# Fitting a nanobody to a bacterial GIY-YIG nuclease family protein

The nanobody covers a patch of this GIY-YIG nuclease family protein made of a strand, a neighbouring helix and several loops, where hydrophobic and charged side chains lie close together.

Target sequence: MFCVYAIESVAKKRVYIGHTNSIDNRLKYHNSGYVKSTSKDMPWRLVAVERIEGKDQARWIERSLKKSRGKRLKWMDKNRV

Starting nanobody: EVQLVESGGGLVQPGGSLRLSCAASGYTSSIYFTGWYRQAPGKGREFVAAISNSGRTFYADSVKGRFTISRDNSKNTVYLQMNSLRAEDTAVYYCAAFGYRGFGPRYWGQGTQVTVSS

Co-folded model of the target and the binder:
């Protein structure tokens, strides 16, 4: 079981989209500085999450949300934590 | 359970300085970031600065170069040195603490008033 998630930088209001099979471990990595693409904009907070059954579907949704700001904003509003 | 107590607020003229303190007590091993938010009258709380357990610091753009966050681990205390204060910095300043889980601040202090006026 996987999820697609959005995190928001507390300091910068930047949004990052990812997928994972373990949301708690992935958030820990982001907030520990282990993810290079997000390490400079810590702290991060979880703002949206959607449960996805398959890894390939989760990756496809992640790519779709990264390509379209409009889709991303609607998805975040629908799946807001 | 964690308690956060702020001190050091007050009235200061524009261009002046203040140093805020945030003393943490209780079960602090669950905290990874400690920082400051502020809330001006009629506005929402906005992020000011944070420091991680490893000493990395993060600032809102509006305060970079004027405010410095630091930590004294021997006292479980985080400081916010505020220099070159402006009227726009007038707010209640809240200490906040975060864990690794990324849900934003879990613990808040009571707040300390900072007023910058002539």

Nothing here was made or assayed, so all structures and outcomes are predictions. Numbering is sequential along each chain, not by an antibody scheme. Residues belong to the binder unless marked as the target's, and the parent is the best design so far.

## Trial 1

Q: In CDR1, Y32 rests on target N31 and S32, and F33 on target N31, M42 and P43. What does Y32H+F33Y do?

A: It brings a large predicted loss. No reliable pose emerges, so contacts cannot explain why.

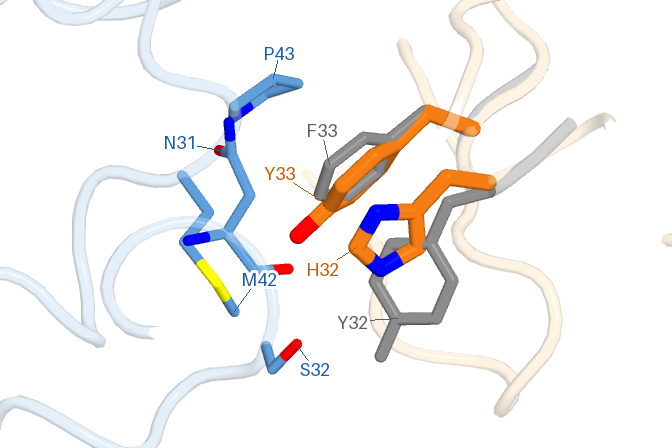
Y32H+F33Y overlaid on the parent's pose near target N31, S32, M42 and P43, with old side chains gray, new ones orange and target residues blue. In every panel, a dashed line is a polar contact in that particular model; the description keeps to bonds found in a majority of the models.

## Trial 2

Q: In CDR2, R56 hydrogen-bonds to the backbone of target S39, and F58 lies against target M42 and P43. How does R56E+F58M fare?

A: Predicted binding is far weaker, and the pose is uncertain. Losing either arginine's hydrogen-bond donors or the aromatic ring could be responsible.

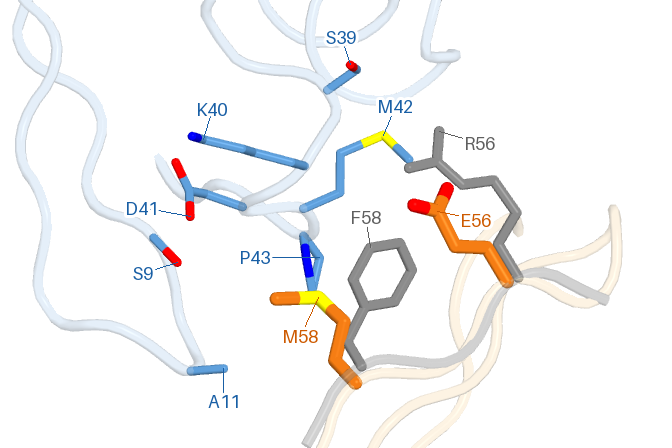
R56E+F58M near target S39, M42 and P43.

## Trial 3

Q: F58 covers target M42 and P43, while in CDR3 F103 meets target L46 and G104 grazes target R45. What follows from F58Y+F103R+G104R?

A: The modelled interface deteriorates sharply. Without a dependable pose, the cause stays open.

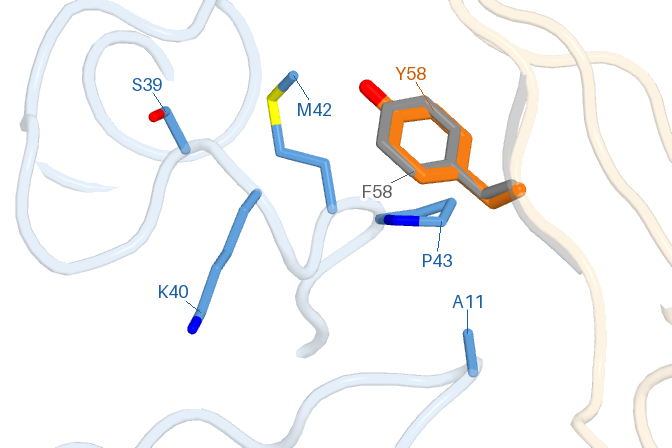
F58Y overlaid on the parent's pose near target M42 and P43.

## Trial 4

Q: N53 in CDR2 has no lasting contact, while in CDR3 Y100 leans on target K28 and F103 on target L46. What about N53R+Y100L+F103R?

A: This is a predicted gain, and the variant becomes the parent. In a shifted pose, L100 still touches target K28 and adds a backbone-to-backbone hydrogen bond with target L46. R103 lies against target V47, and R53 stays free.

Elsewhere, R56 bonds to the backbone of target N31 and S32, and F47 reaches target P43, although F33 and A50 lose packing. The smaller leucine may let CDR3 settle along the strand, but no substitution is tested alone.

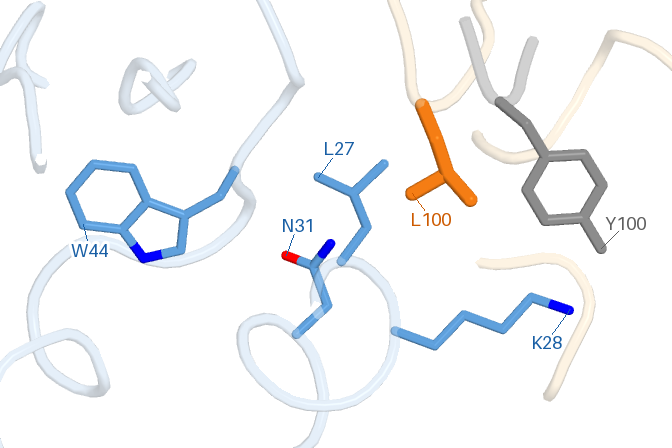
Y100L near target L27, K28, N31 and W44, with the old binder overlaid on the new pose.

## Trial 5

Q: R101 in CDR3 forms a salt bridge with target D24, bonds to the backbone of target R45 and touches target L46. R103 contacts target V47. How does R101Y+R103Y compare?

A: It is inferior by the score. Y101 rests on target D24 and K28, while Y103 bonds to target D24 and touches target L27. The pose shifts, costing R56 its bonds to the helix. Neutral rings may replace the charge pair poorly in this combination.

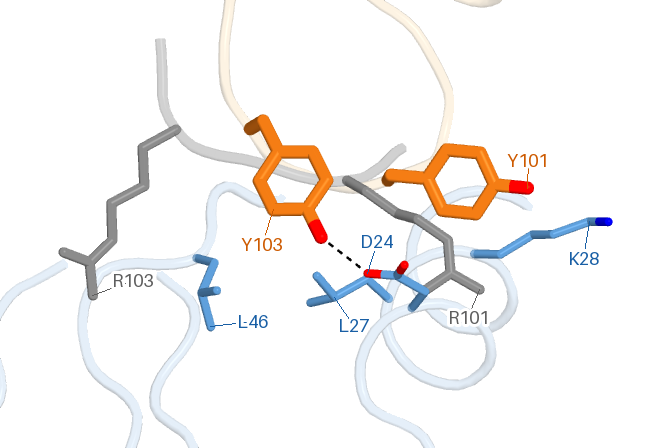
R101Y+R103Y near target D24, L27, K28 and L46, with the old binder overlaid on the new pose.

## Trial 6

Q: F58 sits on target M42 and P43, and L100 touches target K28 and bonds to target L46. What does F58L+L100Y do?

A: It is predicted to impair binding severely, leaving no trustworthy pose. Leucine may cover the target loop less well than a ring, or tyrosine may not suit the parent's shifted CDR3.

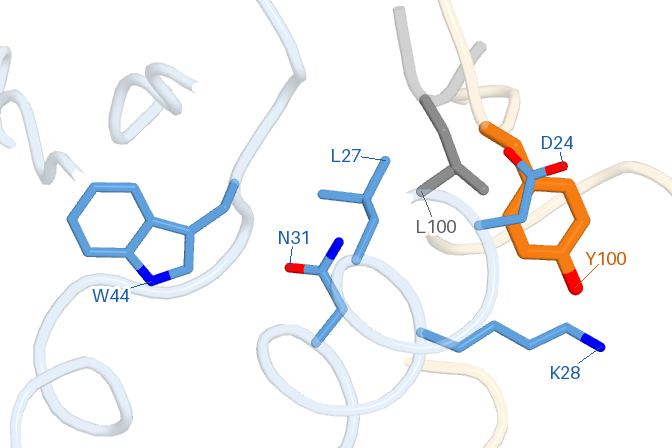
L100Y near target L27, K28 and N31.

## Trial 7

Q: In CDR3, F98 contacts target V10 and R45, R101 holds target D24, R45 and L46, and P105 brushes target R45. How does F98L+R101Y+P105N fare?

A: The predicted loss is large. L98 keeps the same partners, Y101 bonds to target D24 and touches target L46 and V81, and N105 is free. Despite new contacts from F33 and Y37, the salt bridge from framework D61 to target K12 disappears, as does L100's packing on target K28, which may explain the decline.

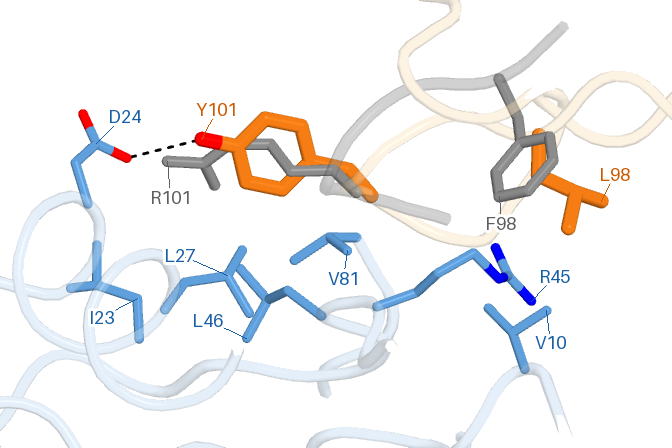
F98L+R101Y near target V10, D24, R45 and L46.

## Trial 8

Q: F33 lies on target P43, and F98 on target V10 and R45. What comes of F33N+F98V?

A: Predicted binding is much weaker, with no convincing placement. The smaller side chains probably cannot fill the space the rings occupy.

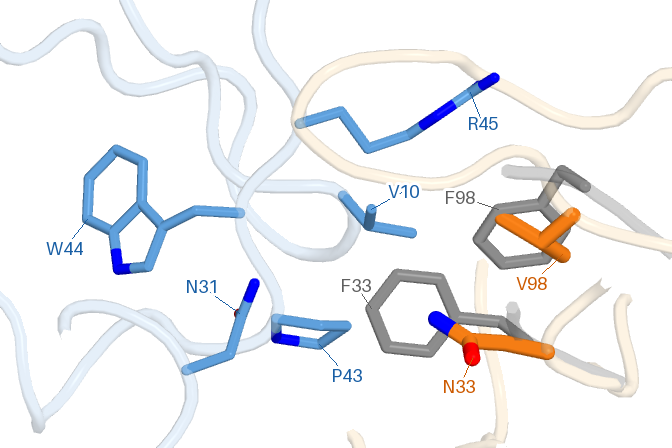
F33N+F98V overlaid on the parent's pose near target V10, P43 and R45.

## Trial 9

Q: F58 covers target M42 and P43, while R106 in CDR3 has no stable partner. What does F58Y+R106D do?

A: The modelled interface improves, and both substitutions pass into the parent. Y58 retains the packing and adds a hydrogen bond to the backbone of target N31. D106 forms a salt bridge with target R45. The added hydroxyl and the complementary charge may both contribute.

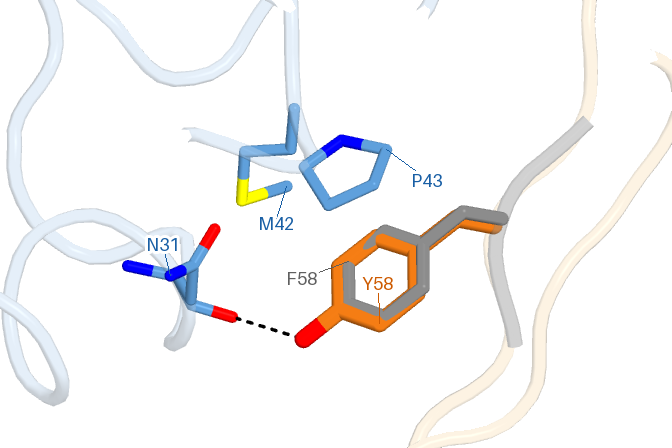
F58Y near target N31, M42 and P43.

## Trial 10

Q: R56 bonds to target N31 and S32, R101 engages target D24, R45 and L46, and G104 skims target R45. How does R56S+R101Y+G104R compare?

A: It is far inferior by the score. R104 makes a backbone hydrogen bond to target R45, but Y101 keeps only target L46 and S56 loses contact. Serine is probably too short to reach the helix.

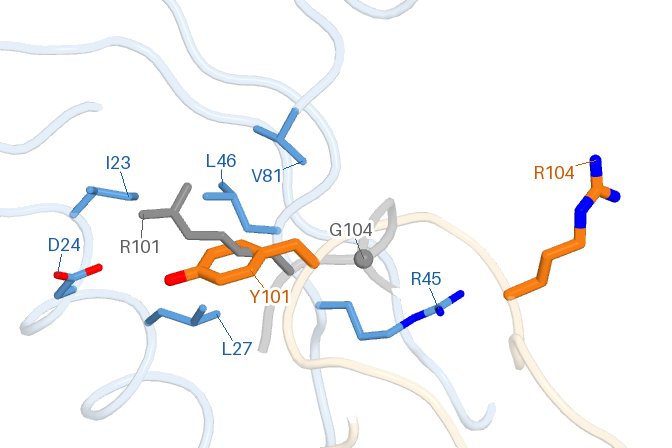
R101Y+G104R near target D24, R45 and L46.

## Trial 11

Q: With R101 again paired to target D24 and G104 grazing target R45, what does R101Y+G104R alone do?

A: It is predicted to impair binding. Y101 touches target L46 and trades the salt bridge for a hydrogen bond, while R104 makes a backbone bond to target R45. The loss is milder than in trial 10, which differs only by R56S, so R56 appears valuable.

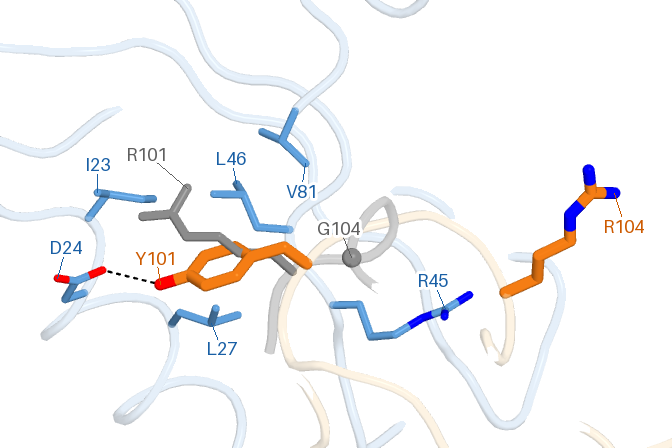
R101Y+G104R near target D24, R45, L46 and V81.

## Trial 12

Q: In CDR3, G99 and G102 make backbone hydrogen bonds to target R45 and L46, respectively. What follows from G99E+G102Y?

A: A large predicted loss results. Y102 keeps its bond and adds packing on target R45 and V47, but E99 hardly reaches target R45. Framework F47 loses target V10 and P43, and D61 loses target K12. Side chains in place of glycine may tilt the framework away.

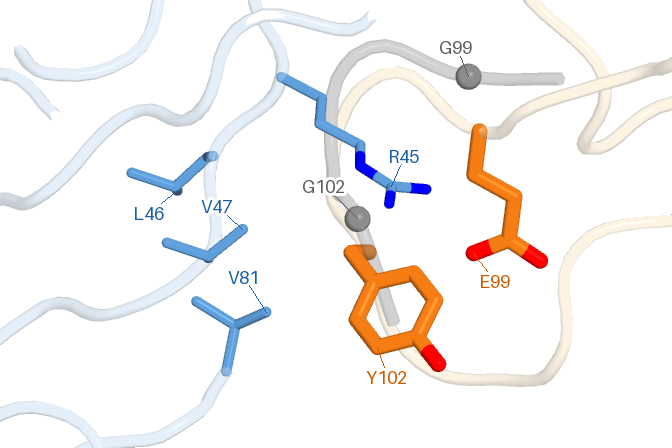
G99E+G102Y near target R45, L46 and V47.

## Trial 13

Q: F98 rests on target V10 and R45, and L100 engages target K28 and L46. How does F98Y+L100Q fare?

A: The modelled interface deteriorates greatly, and no credible pose remains. Both substitutions add polarity where hydrophobic packing may be needed.

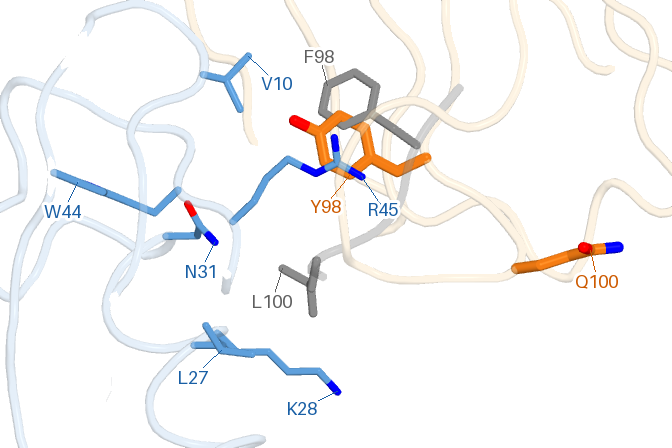
F98Y+L100Q overlaid on the parent's pose near target V10, K28 and R45.

## Trial 14

Q: Y32 lightly brushes target K28, while Y58 bonds to target N31 and covers target M42 and P43. What does Y32F+Y58F do?

A: Predicted binding is weaker. F32 makes no lasting contact, and F58 keeps the packing without the hydrogen bond. R56 also loses target N31, and L100 loses target K28. This suggests a role for the Y58 hydroxyl, though Y32F may contribute.

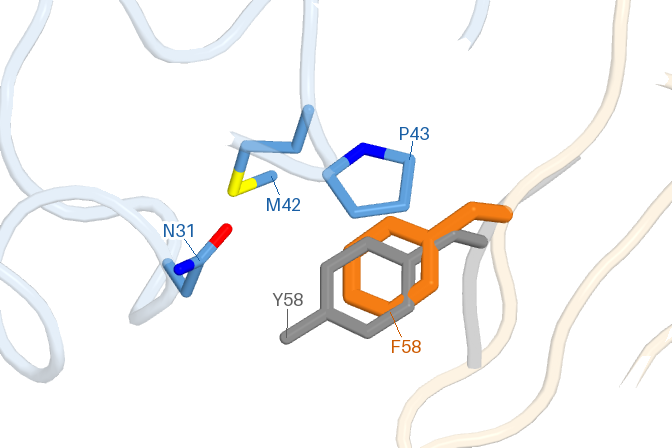
Y58F near target N31, M42 and P43.

## Trial 15

Q: R101 holds target D24, R45 and L46, G104 skims target R45, and P105 has no regular partner. What about R101Y+G104R+P105N?

A: Predicted binding is about unchanged, and the parent stays. Y101 bonds to target D24 and touches target L46, R104 grazes target V81, and N105 is free. Y37 and R103 gain contacts as F47 and D61 lose some. P105N, the only difference from trial 11, seems to offset that loss, perhaps through loop shape.

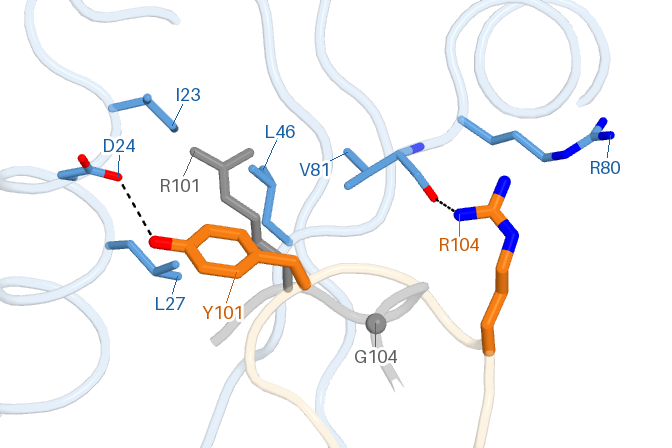
R101Y+G104R near target D24, L46, R80 and V81.

## Trial 16

Q: S29 in CDR1 and S54 in CDR2 lack steady partners, while R101 pairs with target D24. How does S29Y+S54D+R101Y compare?

A: It is markedly inferior by the score. Y29 and D54 remain unengaged, and Y101 lies on target D24 and K28. The pose shifts and R56 loses its bonds to the helix, a plausible cost alongside the missing salt bridge.

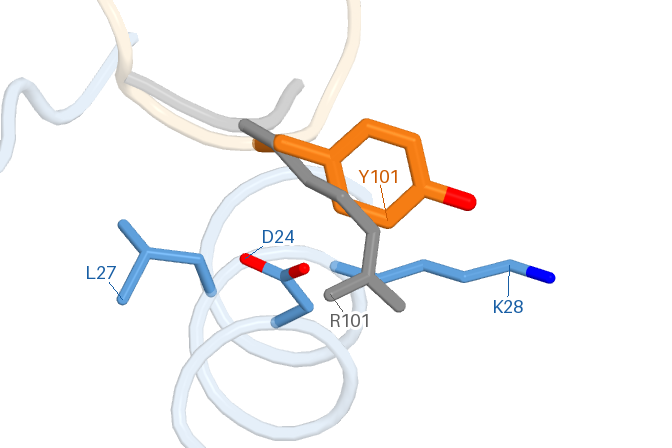
R101Y near target D24, L27 and K28, with the old binder overlaid on the new pose.

## What this target wants

The best design comes from trial 9 and carries N53R+F58Y+Y100L+F103R+R106D. Its pose is confidently modelled, and its predicted binding is far stronger than the starting nanobody's.

Final sequence: EVQLVESGGGLVQPGGSLRLSCAASGYTSSIYFTGWYRQAPGKGREFVAAISRSGRTYYADSVKGRFTISRDNSKNTVYLQMNSLRAEDTAVYYCAAFGLRGRGPDYWGQGTQVTVSS

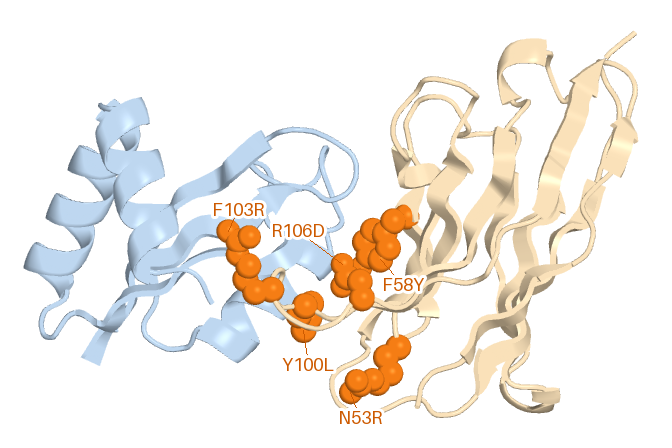
The final complex, with the target pale blue, the binder pale orange and substituted side chains as orange spheres.

The predictions favor a CDR3 that hydrogen-bonds along target R45 and L46, with glycines at 99 and 102 and leucine at 100. Complementary charges surround it: R101 for target D24, D106 for target R45 and framework D61 for target K12. Aromatic rings at 33, 47, 58 and 98 cover the patch formed by target V10, M42 and P43, while the long R56 and the Y58 hydroxyl reach the helix backbone.

The predictions disfavor designs that shorten or reverse the charge of R56, shrink those rings, add polarity at 98 and 100, or enlarge both glycines. Tyrosine at 101 at best breaks even. Because substitutions come in groups, most of these single-position preferences remain inferences.